User: The target is an EfeO-type cupredoxin-like domain-containing protein from a Deltaproteobacteria bacterium: MRFAARSLWLASPALASLLFACAIGGQPEHSRTQGFTDERSAVQVVSAKIGAKNVFVPSTIVLTAGTGRVLSVFNDTDTPHGFKIPALGVETVLQPGQETKIELPPLEGGHIYEINCHLHPAHRHATLVVLDAK

The starting minibinder is: WKRRVRYPGRRIEFESDDFDSRFIFRYRGKRRRGIFRIRTKSKSERVIRAARQSVEQVSRLLPDLDETELIID

Where does it sit?

Expert: It covers target strands bearing V46, V57, T60, V62, I112, V129 and L131, with polar Q44, S59 and D76 nearby. The binder contributes a sheet, a helix and loops. All structures and binding effects here are a model's predictions, plausible but unmeasured. Each trial is compared with the reference, the best design so far.

User: What do the binder replacements R32Y and R49Q do?

Expert: They are predicted to stabilize the complex, and become part of the reference. On a binder strand, R32 has no lasting contact, whereas Y32 rests against target L131, a greasy partner suited to a ring. In the helix, R49 only grazes the target, while Q49 settles against its Q44. Either replacement could be responsible.

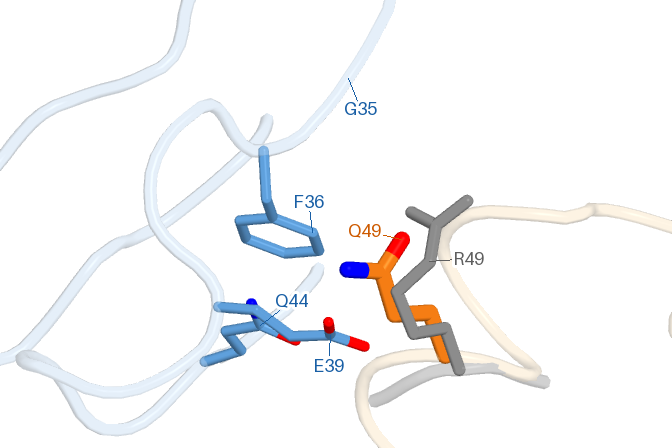
R49Q near target F36, E39 and Q44, with the old side chain gray, the new one orange and target residues blue. In every panel, a dashed line is a polar contact in that particular model; the text counts only contacts that most of the models share.

User: What about F14L with V47T?

Expert: This pair is predicted to destabilize the complex greatly. Strand residue F14 lies against target T60, I112 and V129, while leucine only brushes the surface. In the helix, T47 keeps target V57 but loses V46, perhaps because a hydroxyl suits that nonpolar patch poorly.

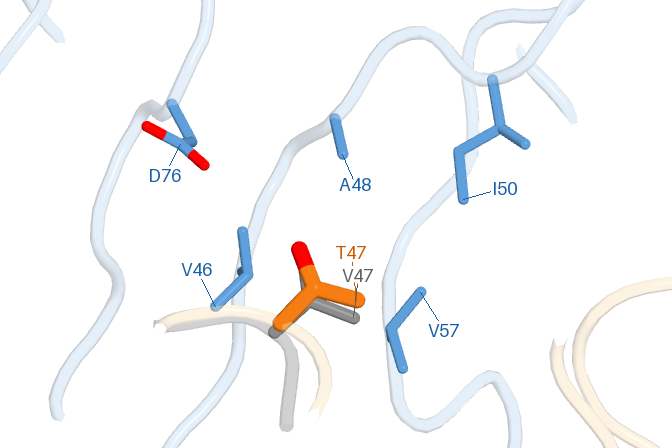
V47T beside target V46, A48 and V57.

User: And R10M with F36M?

Expert: A large destabilization is predicted. Both are binder strand positions. Uncharged M10 cannot keep arginine's salt bridge to target D132, and M36 loses the ring's contact with target T60. The binder also shifts.

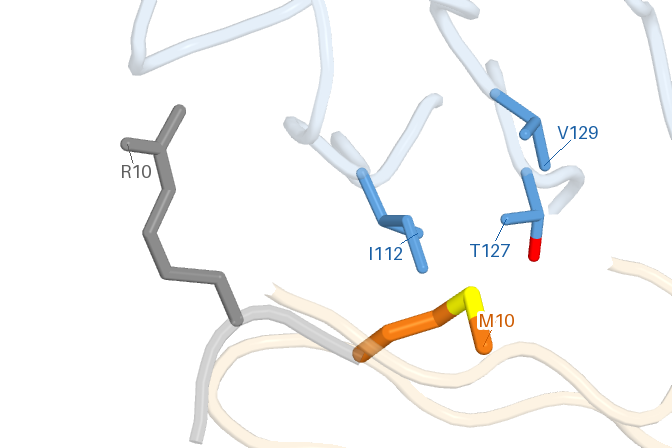
R10M near target I112, T127 and V129, with the old binder overlaid on the new pose.

User: How do F23L and F36L fare?

Expert: They are predicted to destabilize the complex severely. Both binder rings reach target T60 from the sheet. L23 still does, but L36 does not, and the binder moves. Leucine may be too short at 36, though its effect is not isolated.

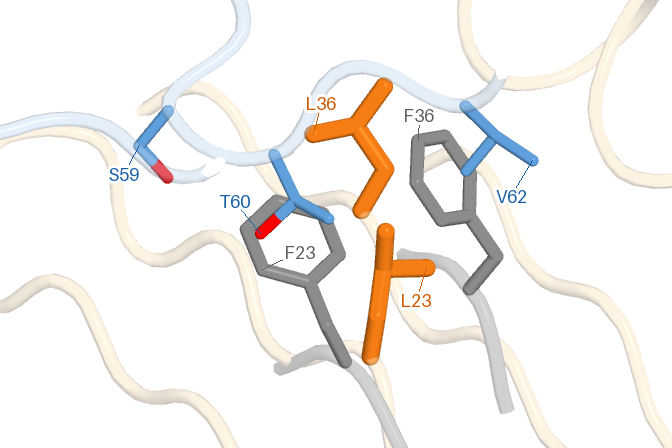
F23L and F36L near target S59, T60 and V62.

User: What happens with F14V and Q57R?

Expert: Predicted stability is about the same, so the reference stays. V14 gives up most of the ring's contacts, while helix residue R57 leans on target V43 and hydrogen-bonds to the V62 backbone, where Q57 only skims V43. Either that compensates, or the ring at 14 is dispensable and V47T mattered more earlier.

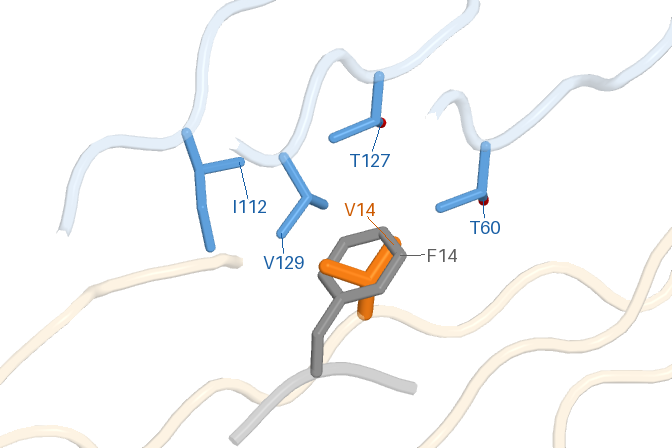
F14V facing target T60, I112, T127 and V129.

User: And T40V with A50L?

Expert: The complex is predicted to be strongly destabilized. Strand residue 40 loses a faint touch on target I50. In the helix, A50 fits against target F36 and Q44, whereas leucine meets Q44 and V46. The binder shifts and its S44 loses a hydrogen bond to target D76, suggesting that the extra bulk displaces the helix.

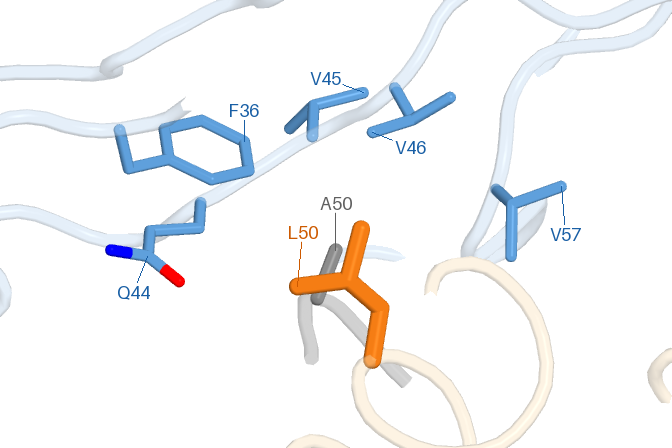
A50L among target F36, Q44, V45 and V46.

User: What do F36A and S42I do?

Expert: Together they are predicted to destabilize the complex sharply. Binder loop position 42 touches target I50 with either side chain, but A36 no longer reaches target T60, and the binder repositions. The missing ring is again a plausible cause.

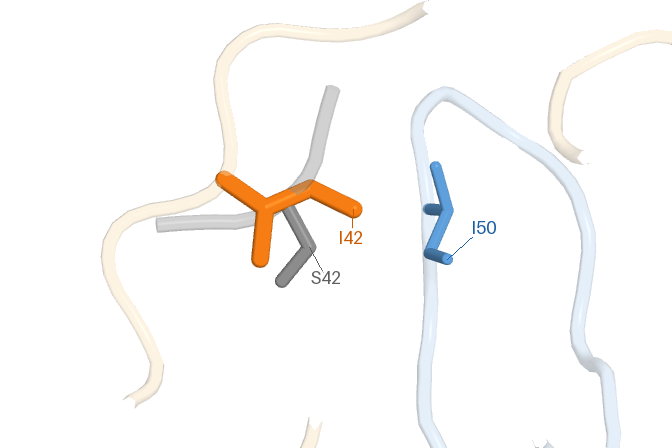
S42I beside target I50.

User: What about R10H with Y32K?

Expert: These are predicted to destabilize the complex. Shorter, mostly neutral H10 loses the salt bridge to target D132, and charged K32 loses tyrosine's contact with target L131. Both losses may contribute.

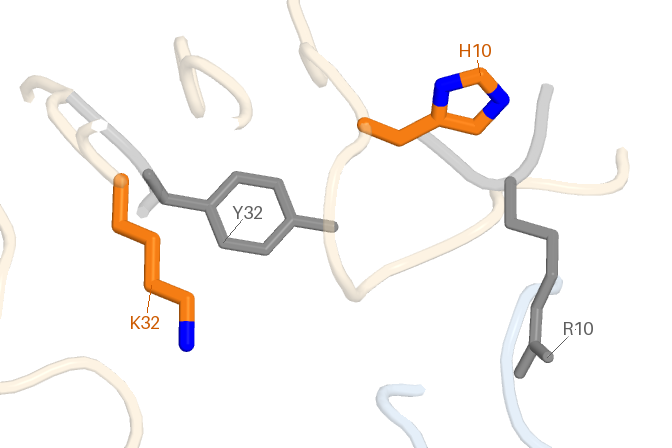
R10H and Y32K, with the old binder overlaid on the new pose and no target residue close enough to draw.

User: And F36Y with Q53N?

Expert: This trial is predicted to stabilize the complex, and becomes the reference. Binder Y36 keeps the ring against target T60 and adds a hydrogen bond to its backbone, which phenylalanine's side chain cannot make. In the helix, the shorter N53 retains contact and a hydrogen bond with target Q44 but loses the bond to A42. The added hydroxyl seems the likelier benefit, though the two are not tested apart.

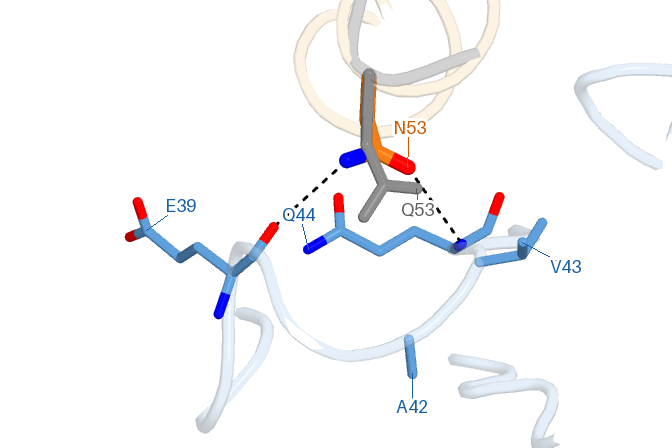
Q53N near target A42, V43 and Q44.

User: How do D20N and Q57H compare with that?

Expert: They leave predicted stability essentially unchanged, and are not kept. Binder loop residue D20 has no lasting partner, whereas N20, whose amide can donate hydrogen bonds, engages target S59 and the F56 backbone. H57 keeps glutamine's bond to the target V62 backbone and also touches V43. These added contacts bring no clear gain.

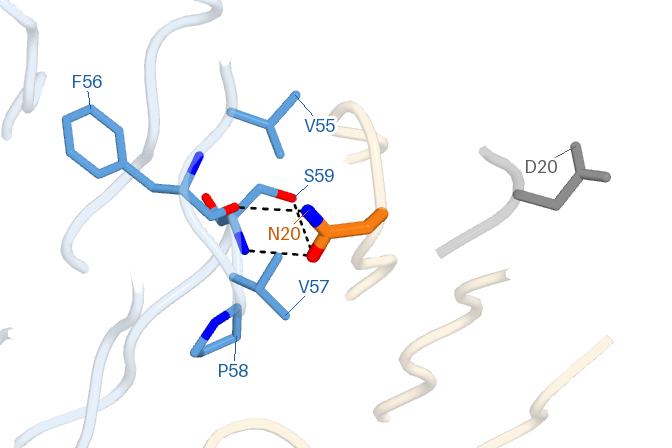
D20N near target F56, V57 and S59, with the old binder overlaid on the new pose.

User: What if D20N comes with R6E?

Expert: That combination is predicted to destabilize the complex. N20 makes much the same bonds, and binder strand position 6 has no persistent target contact before or after. The binder shifts, possibly owing to the charge reversal, but the contacts do not explain the result.

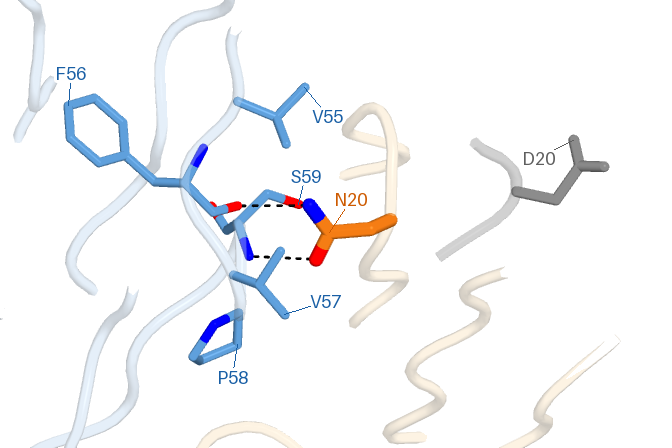
D20N beside target V55, F56 and S59, with the old binder overlaid on the new pose.

User: And R3M with V47S?

Expert: The prediction is a much destabilized complex. On a binder strand, M3 gains contacts with target I112 and T127 that arginine lacks. But S47, like threonine earlier, loses target V46 while keeping V57, which suggests that this position needs a nonpolar side chain.

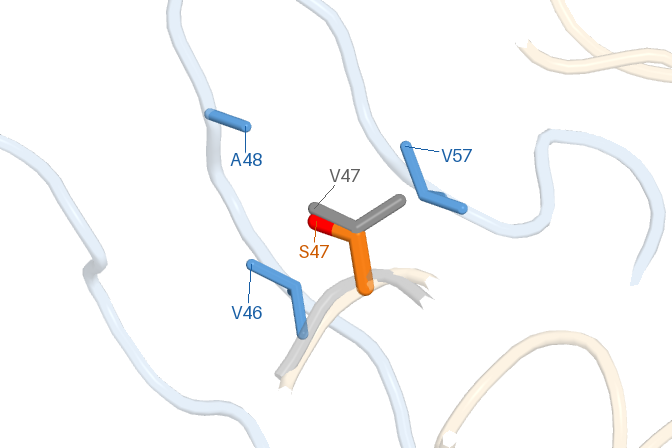
V47S near target V46, A48 and V57, with the old binder overlaid on the new pose.

User: What do R3Q and K30G do?

Expert: They are predicted neither to stabilize nor to destabilize the complex appreciably, so the reference stands. Binder Q3 gains a hydrogen bond to target T127, while loop position 30 has no regular target contact as either lysine or glycine.

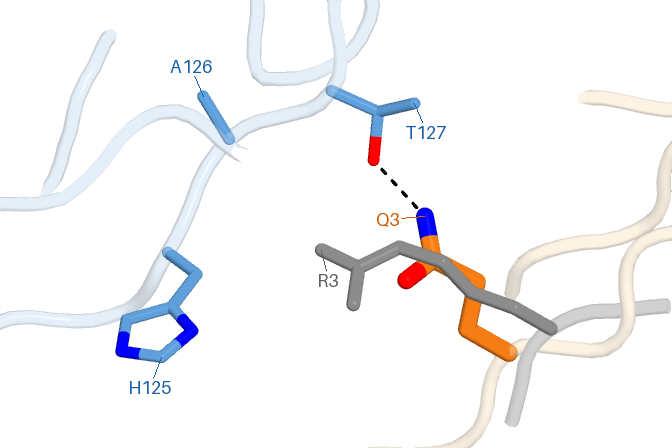
R3Q near target H125, A126 and T127.

User: What about Y7T with A50M?

Expert: These are predicted to destabilize the complex heavily. Binder loop position 7 loses only a glancing contact with target G110. M50 trades target V45 for V46, the binder moves, and its V47 loses V46. As with leucine, a larger residue at 50 appears to crowd the helix.

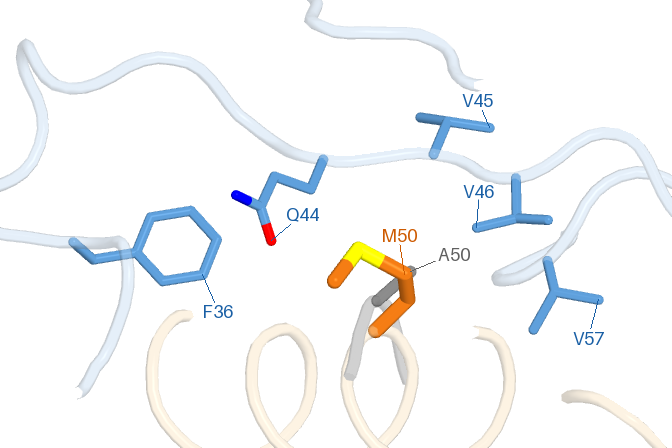
A50M among target Q44, V45 and V46.

User: And Y7K with D20N?

Expert: Little change in stability is predicted, and the reference remains. Binder K7 loses the light touch on target G110, and N20 again bonds to target F56 and S59 as the binder shifts. Y7 seems dispensable, which points toward A50M in the previous trial.

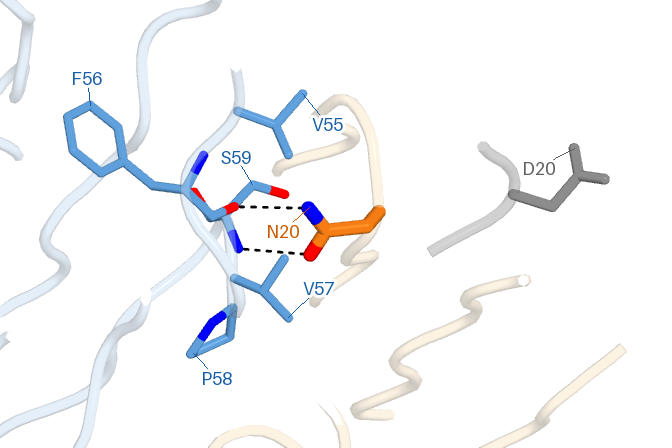
D20N near target F56, P58 and S59, with the old binder overlaid on the new pose.

User: How do F23L and Q57S fare?

Expert: The pair is predicted to destabilize the complex. Binder L23 still meets target T60, but S57 loses the hydrogen bond to the target V62 backbone, probably being too short. The binder also shifts, and the smaller residue at 23 may share responsibility.

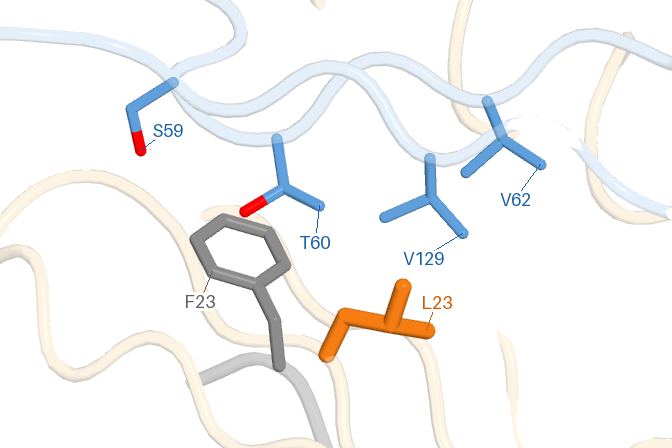
F23L near target T60, V62 and V129.

User: Which design is best overall?

Expert: The one carrying R32Y, R49Q, F36Y and Q53N, which is predicted to stabilize the complex greatly relative to the start: WKRRVRYPGRRIEFESDDFDSRFIFRYRGKRYRGIYRIRTKSKSERVIQAARNSVEQVSRLLPDLDETELIID

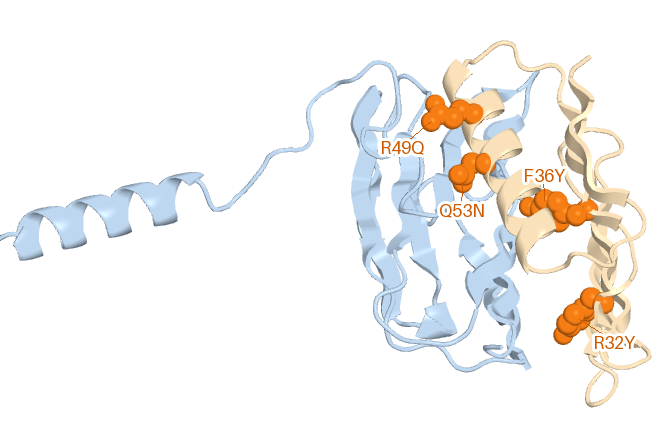
The final complex, with the target pale blue, the binder pale orange and side chains that differ from the start as orange spheres.

User: What does this target want from a binder?

Expert: The predictions favor an aromatic sheet and a closely fitted helix, although paired replacements leave individual roles inferred. In the binder's sheet, they favor tyrosine at 36 against target T60 and its backbone, tyrosine at 32 on target L131, and arginine at 10 opposite target D132. Binder F14, F23 and F25 cover target I112, T60, V62 and V129, though valine at 14 is tolerated alongside R57.

In the helix, they favor nonpolar V47 against target V46 and V57, small A50 and an amide at 53 against target Q44, and a donor at 57 long enough to reach the target V62 backbone. Binder S44 and R46 pair with target D76.

They disfavor losing the ring at 36 or the charge at 10, polar side chains at 47, and bulk at 50. Extra hydrogen bonds from binder positions 3 and 20 bring no evident predicted benefit.